# Changing a nanobody against a hemerythrin domain-containing protein

The target is a hemerythrin domain-containing protein from Pseudobdellovibrionaceae.

Target sequence, possibly one domain of the protein: MKYTNVLIEDHEALRKLMKQVKSARLAPAKKEKALKLFFDLLDSHTEAEEMSLYKIRKENEWLRPDILEGLQEHRIAEELMAKIKRTKKRDLREAKIKVLCDYVKHHLDEEEEKLFPHFEKTISATQSKKLQKMYLAIREKTQKHQTEISHGAL

Starting nanobody, numbered sequentially along the chain: EVQLQASGGGFVQPGGSLRLSCAASGSLSSVEEIGWFRQAPGKEREFVSAISLSRSGTSYYADSVKGRFTISRDNSKNTVYLQMNSLRAEDTATYYCAPKYKIVKNKADLYWGQGTQVTVSS

In silico complex, binder last:
Amino acid sequence: MKYTNVLIEDHEALRKLMKQVKSARLAPAKKEKALKLFFDLLDSHTEAEEMSLYKIRKENEWLRPDILEGLQEHRIAEELMAKIKRTKKRDLREAKIKVLCDYVKHHLDEEEEKLFPHFEKTISATQSKKLQKMYLAIREKTQKHQTEISHGAL
Amino acid sequence: EVQLQASGGGFVQPGGSLRLSCAASGSLSSVEEIGWFRQAPGKEREFVSAISLSRSGTSYYADSVKGRFTISRDNSKNTVYLQMNSLRAEDTATYYCAPKYKIVKNKADLYWGQGTQVTVSS
């Protein structure tokens, strides 16, 4: 499976969770569970992407401007998640969640429509496989840590 | 959508000069940048230089060619040029030009066209 398809699969999982988080039909407890899963997946995906695909910005002037924009978008998403976590008023919290979801959706769309196709054209299959291994290793490490924190809180 | 044709390659001695042309057919409205890449036998394709099609016309260069290569655009001819001075044996490669699209709608738009051969030999 090529590296960008692995990234897109994680994007589809994020889109599915965002649908659940924004759902008018789900019970509040189910929406909160979906939100925690969404935050965990977003964190593991963005960290792994920054340690893999985004690292090519150091050697690749062609893709560097797009990657720098993606990095800033990751920082903004992290700030929005932190704000949501400390917001107690339900209506304000729901508004912040909607803004985060819309922002993340646009970020994922831009990567799939611009960054990933130009990456596929210009980065060799050998380098792409190396970046994929790094992505999967970091994502797995981050997800194991998230699971450990959850069990420790019990 | 856009078709780019690279030309102007040839044989040249070390220290010599060549100018490559990248002629566009079709509209450039969907294109953000035009870039030059090169591939020597047995090596991976590598970035050489790019120019933004915005009004700023910002140019980028790989470190290996900075100070020796100049990218430019003739808006009236829909053509991007790569002026290559002080050529070295390691510049020997097939040179390709390619668009960077604002949005990629069709995977076929990502195929590499034919390149132009540059050979630097004494």
């Amino acid at each position: 499976m090529k590296y960008t398809n692995v990234l897109i699969e994680d994007h589809e999982a994020l889109r599915k969770l965002m649908k659940q988080v924004k759902s008018a039909r789900l019970a509040p407890a189910k929406k909160e569970k979906a939100l925690k899963l969404f935050f965990d997946l977003l964190d593991s995906h963005t960290e792994a992407e920054e340690m893999s695909l985004y690292k090519i910005r150091k050697e690749n002037e062609w893709l560097r401007p797009d990657i720098l924009e993606g990095l800033q978008e990751h920082r903004i998403a992290e700030e929005l998640m932190a704000k949501i976590k400390r917001t107690k008023k339900r209506d304000l919290r729901e508004a912040k969640i909607k803004v985060l979801c819309d922002y993340v959706k646009h970020h994922l769309d831009e990567e799939e429509e611009k960054l990933f196709p130009h990456f596929e054209k210009t980065i060799s299959a050998t380098q792409s496989k190396k970046l994929q291994k790094m992505y999967l290793a970091i994502r797995e490490k981050t997800q194991k840590h998230q699971t450990e924190i959850s069990h420790g809180a019990l | 959508e856009v078709q780019l044709q690279a030309s102007g390659g040839g044989f040249v001695q070390p220290g010599g000069s060549l100018r490559l042309s990248c002629a566009a057919s079709g509209s450039l409205s969907s294109v953000e940048e035009i870039g030059w890449f090169r591939q020597a036998p047995g090596k991976e394709r590598e970035f050489v230089s790019a120019i933004s099609l915005s009004r700023s016309g910002t140019s980028y260069y790989a470190d290996s060619v900075k100070g020796r290569f100049t990218i430019s655009r003739d808006n009236s001819k829909n053509t991007v040029y790569l002026q290559m001075n002080s050529l070295r044996a390691e510049d020997t490669a097939t040179y390709y030009c390619a668009p960077k699209y604002k949005i990629v709608k069709n995977k076929a738009d990502l195929y590499w066209g034919q390149g132009t051969q540059v050979t630097v030999s004494s």

All structures and binding effects described here are computational predictions, and none has been measured in an experiment.

## Mutant 1: Ile103→Lys and Asp109→Tyr

With Ile103→Lys and Asp109→Tyr, both in the nanobody's CDR3 loop, predicted binding is stronger than for the starting design. Lys103 keeps the isoleucine's packing against target Glu113 and adds a salt bridge to it. Asp109 only grazes target Lys121, whereas the larger Tyr109 lies against target His118 and Lys121, hydrogen bonding to the histidine and, through its backbone, to the lysine. Nanobody Val104 also reaches His118, and nanobody Tyr111 gains a backbone hydrogen bond to Lys121.

Either the charge pairing or the aromatic packing could account for the gain. This mutant becomes the baseline, the best design so far, on which further changes are made.

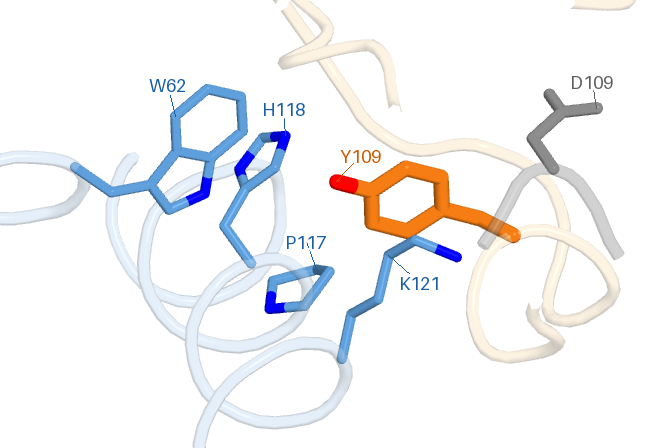
Asp109→Tyr beside target Trp62, Pro117, His118 and Lys121, with the old side chain gray, the new one orange and target residues blue. These views use one predicted model apiece and draw its polar contacts as dashes; a bond that most other predictions lack is treated as absent in the text.

## Mutant 2: Lys100→Arg and Tyr101→Leu

The CDR3 changes Lys100→Arg and Tyr101→Leu together rank higher than the baseline. Like lysine, Arg100 forms a salt bridge with target Asp66 and rests against Trp62 and His118, but it also reaches Pro65. It gives up a hydrogen bond to the Trp62 backbone and comes close to the positive charge of target Lys114. Position 101 bonds to His118 through its backbone, which leucine can do as well as tyrosine.

Target His118 loses its packing with nanobody Val104 and its hydrogen bond with Tyr109. Arginine's broader reach may outweigh these losses, although its effect is not separated from leucine's. Both changes enter the baseline.

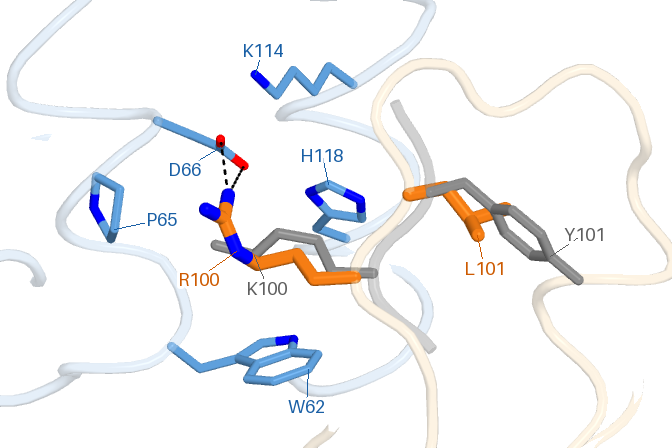
Lys100→Arg and Tyr101→Leu with target Trp62, Pro65, Asp66, Lys114 and His118.

## Mutant 3: Lys102→Phe

The modelled interaction gets weaker with Lys102→Phe in CDR3. Either side chain only brushes target Lys114, and nanobody Arg100 even gains a hydrogen bond to the backbone of target Trp62. The contacts do not explain the decline, and Lys102 stays.

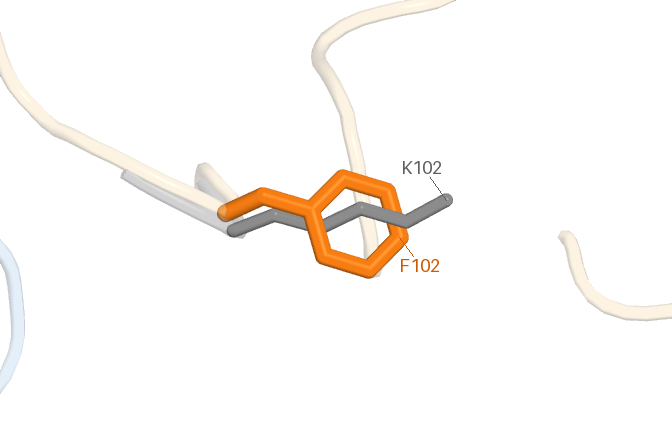
Lys102→Phe, with no target residue near enough to be drawn.

## Mutant 4: Arg100→Gln

Arg100→Gln ranks far below the baseline. The mutant cannot be placed reliably on the target, so its contacts are unknown. Glutamine can donate hydrogen bonds, but it is shorter than arginine and neutral. Losing the salt bridge to target Asp66 is a likely cause, and Arg100 is kept.

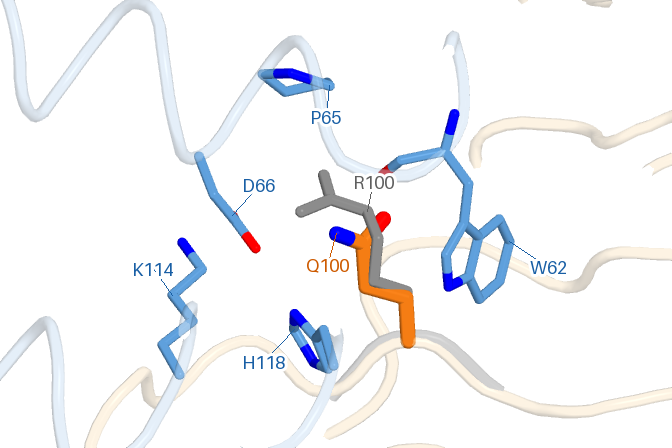
Arg100→Gln laid onto the baseline pose, with target Trp62, Pro65, Asp66, Lys114 and His118.

## Mutant 5: Arg100→Lys and Leu110→Phe

Combining Arg100→Lys with Leu110→Phe, also in CDR3, gives a mutant that comes out behind in the prediction. Lys100 preserves the salt bridge to target Asp66 and recovers the hydrogen bond to the Trp62 backbone, but no longer reaches Pro65. Phe110 covers the same target residues as leucine: Pro117, Glu120 and Lys121. Nanobody Tyr109 trades its packing on Pro117 for a hydrogen bond to target His118.

The drop is smaller than with glutamine, consistent with a need for positive charge at position 100. It cannot be assigned to either change alone, and neither is retained.

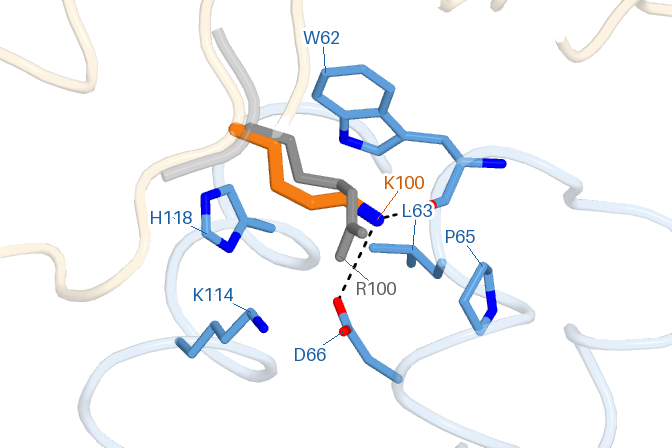
Arg100→Lys among target residues including Trp62, Pro65, Asp66 and His118.

## Mutant 6: Leu110→Arg

Predicted binding is much weaker with Leu110→Arg. Leucine sits against target Pro117, Glu120 and Lys121, whereas arginine finds no stable partner. The neighboring nanobody Tyr109 also loses its packing on target Pro117, His118 and Lys121. Nanobody Tyr111 picks up contacts with target Trp62, Lys121 and Thr122, which suggests a rearranged interface.

Although Glu120 and Lys121 carry charges, their hydrocarbon stems and the proline ring probably offer a surface better suited to leucine. The baseline stands.

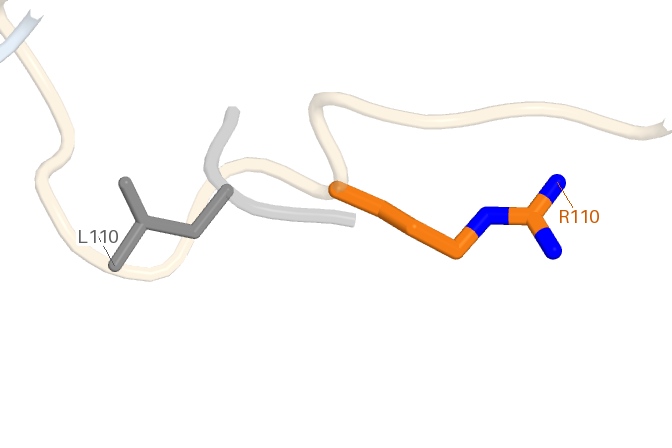
Leu110→Arg, with the baseline nanobody laid onto the new pose and no target residue close enough to draw.

## Mutant 7: Ala98→Pro and Leu110→Ile

The CDR3 pair Ala98→Pro and Leu110→Ile ranks far worse, and no dependable complex emerges. In the baseline, Ala98 has only marginal contact with target Trp62 and Lys121. Proline could distort the base of the loop by restricting its backbone, while isoleucine, which branches closer to the backbone than leucine, could fit poorly beside target Pro117. Either might be responsible, and both are discarded.

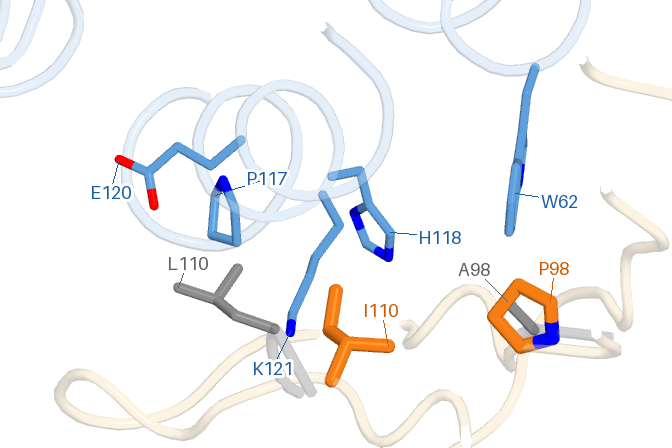
Ala98→Pro and Leu110→Ile with target Trp62, Pro117, His118, Glu120 and Lys121.

## Mutant 8: Leu110→His

Leu110→His makes the modelled interaction much weaker. Histidine holds none of leucine's contacts steadily, and nanobody Tyr109 again loses its packing on target Pro117, His118 and Lys121. New contacts from nanobody Tyr111 to target Trp62, His118 and Lys121 do not compensate. Two quite different polar residues thus cause a similar disruption, suggesting that Leu110 also helps to seat its neighbor. Leucine remains.

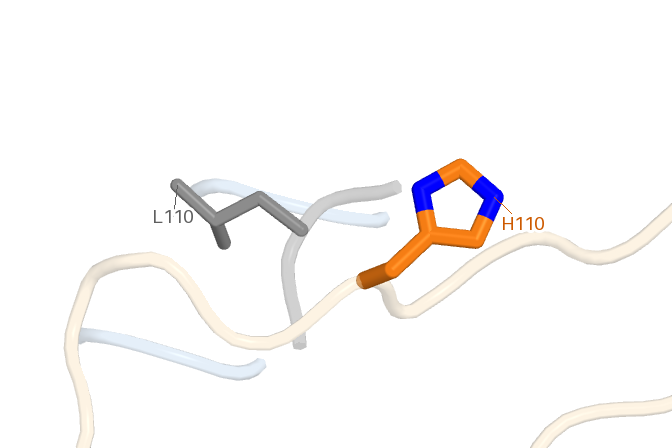
Leu110→His, with the baseline nanobody laid onto the new pose and no target residue within drawing range.

## Mutant 9: Arg100→Val

The Arg100→Val mutant comes out far behind in the prediction, and its position on the target is uncertain. Valine cannot pair with target Asp66 and is probably too short to span Trp62, Pro65 and His118 as arginine does. A small hydrophobic group appears to be no substitute for a long, charged one, so the baseline is unchanged.

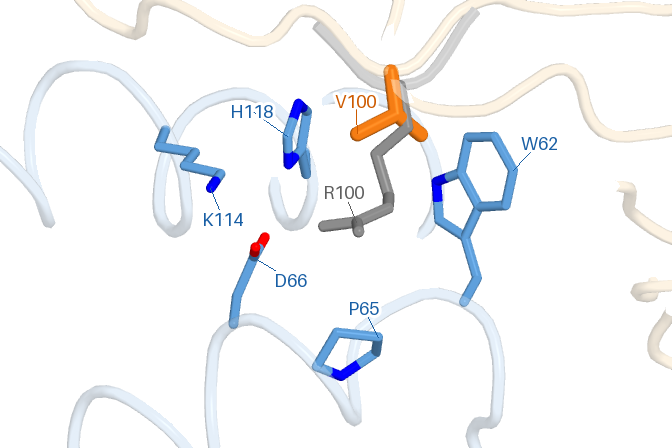
Arg100→Val laid onto the baseline pose, with target Trp62, Pro65, Asp66, Lys114 and His118.

## Mutant 10: Glu32→Arg and Tyr109→Gly

With Glu32→Arg in CDR1 and Tyr109→Gly in CDR3, the design ranks much lower and has no reliable binding geometry. Glu32 forms a salt bridge with target Lys114 while lying near the like charge of target Asp66, so reversing its charge could exchange one repulsion for another. Glycine removes the ring that covers target Pro117, His118 and Lys121, and may loosen the loop. The two effects cannot be separated, and neither change is carried forward.

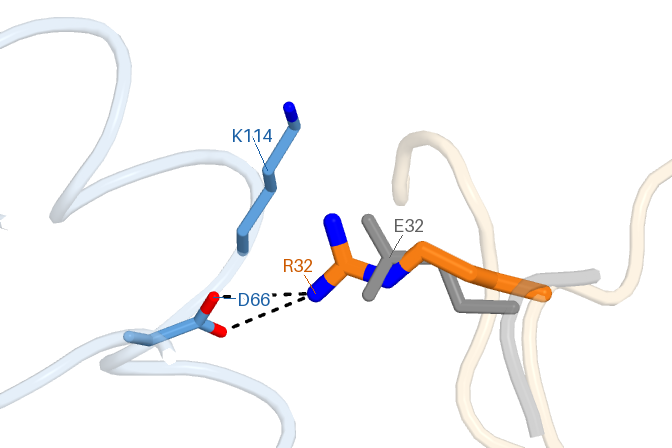
Glu32→Arg beside target Asp66 and Lys114.

## Mutant 11: Gly35→Arg

Gly35→Arg, at the end of CDR1, leaves predicted binding far weaker. Glycine makes only glancing contact with target Trp62, and the mutant yields no trustworthy arrangement of the two proteins. There may simply be no room for a long, charged side chain here. Gly35 is kept.

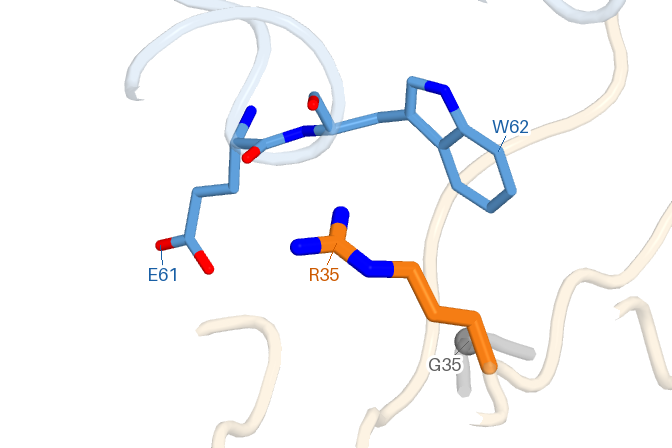
Gly35→Arg near target Glu61 and Trp62.

## Mutant 12: Val104→Ser

The CDR3 change Val104→Ser ranks far worse than the baseline, leaving the complex poorly defined. Val104 makes a backbone-to-backbone hydrogen bond with target Glu113 and leans on Pro117. Serine has the same backbone groups but lacks valine's methyl groups, so the loss suggests that nonpolar packing helps to hold this stretch of the loop in place. Valine stays.

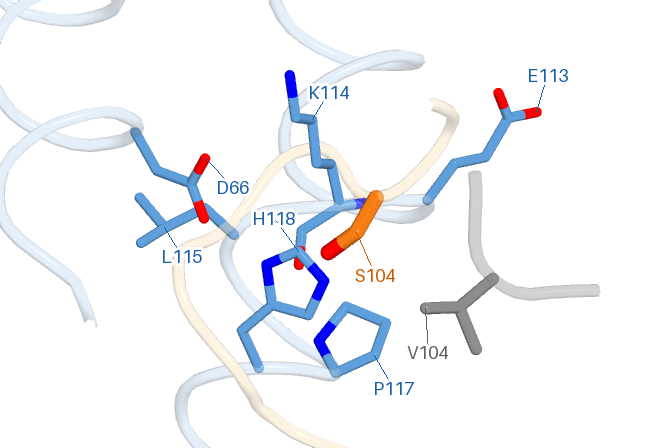
Val104→Ser laid onto the baseline pose, with target residues including Glu113, Lys114, Pro117 and His118.

## Mutant 13: Lys102→Ala and Val104→Ser

When Lys102→Ala accompanies Val104→Ser, the modelled interaction again gets much weaker, with no dependable placement. Trimming Lys102 removes a positive charge near target Lys114, but does not rescue the serine mutant. Since Val104→Ser alone causes a large drop, little can be learned about alanine at position 102. Neither change is adopted.

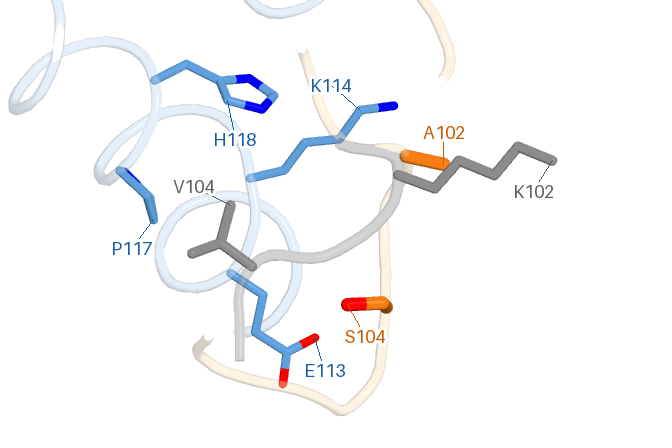
Lys102→Ala and Val104→Ser laid onto the baseline pose, with target Glu113, Lys114, Pro117 and His118.

## Mutant 14: Ala50→Lys

Ala50→Lys, in CDR2, comes out ahead in the prediction. Alanine touches only Trp62, in a loop of the target. Lysine keeps that contact, extends along the adjacent Glu61 and hydrogen bonds to its backbone. The benefit probably comes from a long hydrocarbon stem ending in a hydrogen bond donor, as no salt bridge to Glu61 appears.

The gain comes even though nanobody Lys103 loses its salt bridge to target Glu113. Lys50 joins the baseline.

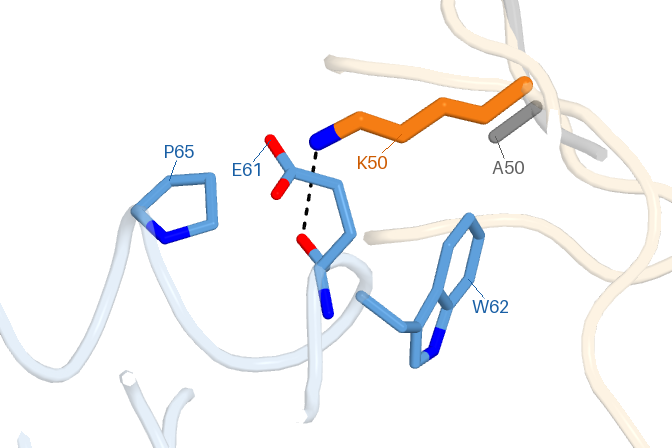
Ala50→Lys with target Glu61, Trp62 and Pro65.

## Mutant 15: Gly35→Arg

Made on the baseline that carries Lys50, Gly35→Arg ranks far lower. Once more, replacing a glycine that just skims target Trp62 leaves no credible model of the complex. The same result in both backgrounds supports the idea that arginine is too bulky here, and glycine is retained.

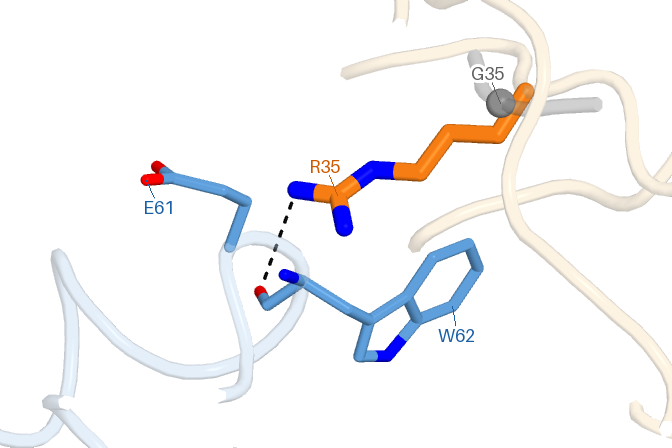
Gly35→Arg with target Glu61 and Trp62.

## Mutant 16: Arg100→Phe and Leu110→Trp

Predicted binding is far weaker for Arg100→Phe with Leu110→Trp, and the new contacts cannot be established. Phenylalanine might suit the rings of target Trp62 and His118, but it cannot form the salt bridge to Asp66. Tryptophan may be too large for leucine's place beside target Pro117, Glu120 and Lys121. Either change could explain the result, and both are dropped.

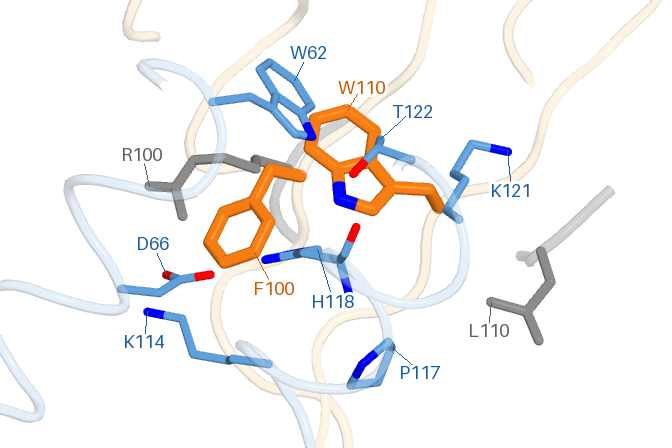
Arg100→Phe and Leu110→Trp laid onto the baseline pose, with target residues including Trp62, Asp66, Pro117, His118 and Lys121.

## Mutant 17: Arg100→Lys and Lys103→Ile

Arg100→Lys and Lys103→Ile restore two starting residues, and the mutant ranks worse. Lys100 keeps the salt bridge to target Asp66 and bonds to the Trp62 backbone, but loses Pro65. Ile103 rests on target Glu113, as Lys103 does in this baseline. Together with mutants 2 and 5, this suggests a preference for arginine over lysine at position 100, although that exchange is never made alone. The baseline holds.

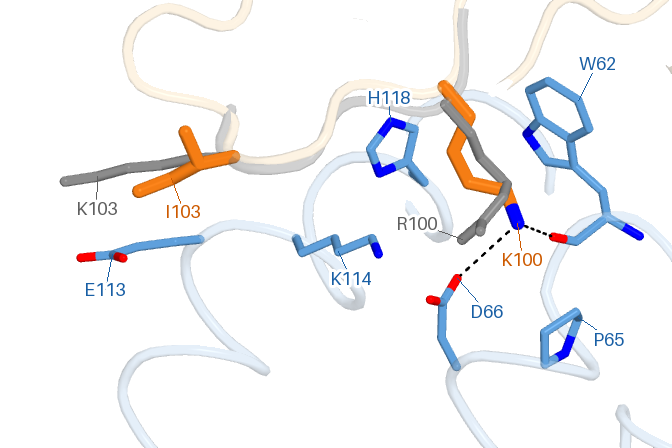
Arg100→Lys and Lys103→Ile with target Trp62, Pro65, Asp66, Glu113, Lys114 and His118.

## Mutant 18: Leu110→Ile and Tyr111→Phe

The adjacent CDR3 changes Leu110→Ile and Tyr111→Phe come out far behind in the prediction. Ile110 makes a backbone hydrogen bond to target Lys121 but loses leucine's packing on Pro117, Glu120 and Lys121. Phe111 lacks the tyrosine's backbone bond to Lys121 and scarcely meets that residue. Nanobody Phe47 also comes off target Trp62, while Arg100 approaches the like charge of target Lys114.

A restored salt bridge from nanobody Lys103 to target Glu113 does not offset these losses. Even conservative changes can apparently shift the whole interface, though which one does so here is unresolved. Neither is kept.

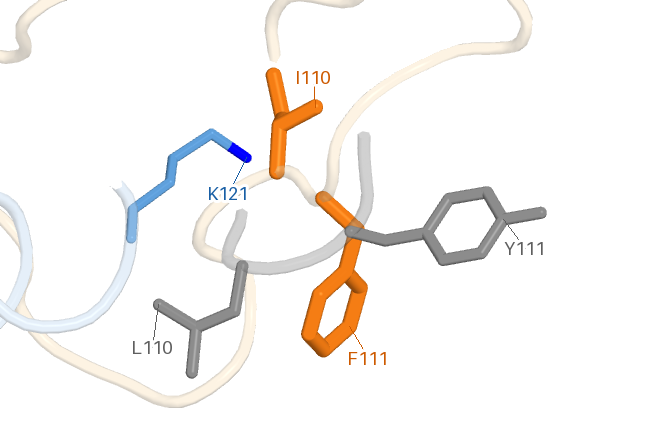
Leu110→Ile and Tyr111→Phe near target Lys121, with the baseline nanobody laid onto the new pose.

## The resulting design

Mutant 14 is the best design overall. It carries Ala50→Lys, Lys100→Arg, Tyr101→Leu, Ile103→Lys and Asp109→Tyr, ranks far higher than the starting nanobody, and has a confidently predicted interface.

Final sequence: EVQLQASGGGFVQPGGSLRLSCAASGSLSSVEEIGWFRQAPGKEREFVSKISLSRSGTSYYADSVKGRFTISRDNSKNTVYLQMNSLRAEDTATYYCAPRLKKVKNKAYLYWGQGTQVTVSS

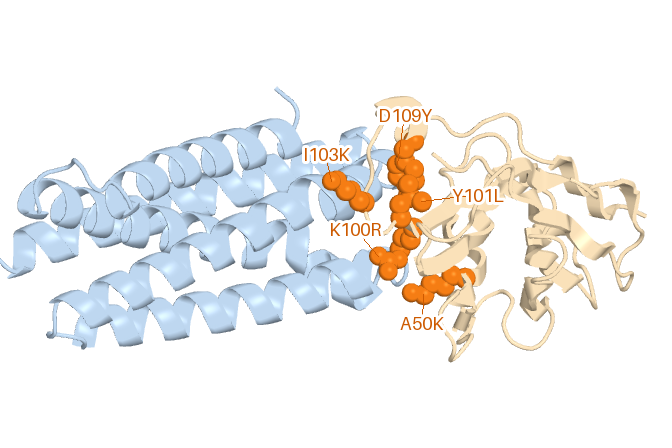
The whole final complex, with the target pale blue, the nanobody pale orange and side chains that differ from the start as orange spheres.

## What this target wants from a binder

The predictions favor a long, positive side chain at nanobody position 100, probably best supplied by arginine, which pairs with target Asp66 and lies against Trp62, Pro65 and His118. The framework residues Phe37 and Phe47 also meet target Trp62, while Lys50 and Tyr60 extend the nanobody's contact to Glu61. Lys50 is the only predicted improvement traced to a single change.

Along the target helix from Glu113 to Thr122, the predictions favor nonpolar packing supported by backbone hydrogen bonds. The nanobody supplies the packing with valine at 104, leucine at 110 and aromatic rings at 109 and 112, and it bonds through its backbone at 101, 104, 109 and 111. The salt bridge from position 103 appears dispensable.

The changes to avoid are neutral residues at 100, polar residues at 104 or 110, arginine at 35 and phenylalanine at 102. Other hydrophobic residues at 110 appear only in double mutants, but all of those rank lower, so leucine remains the best-supported choice.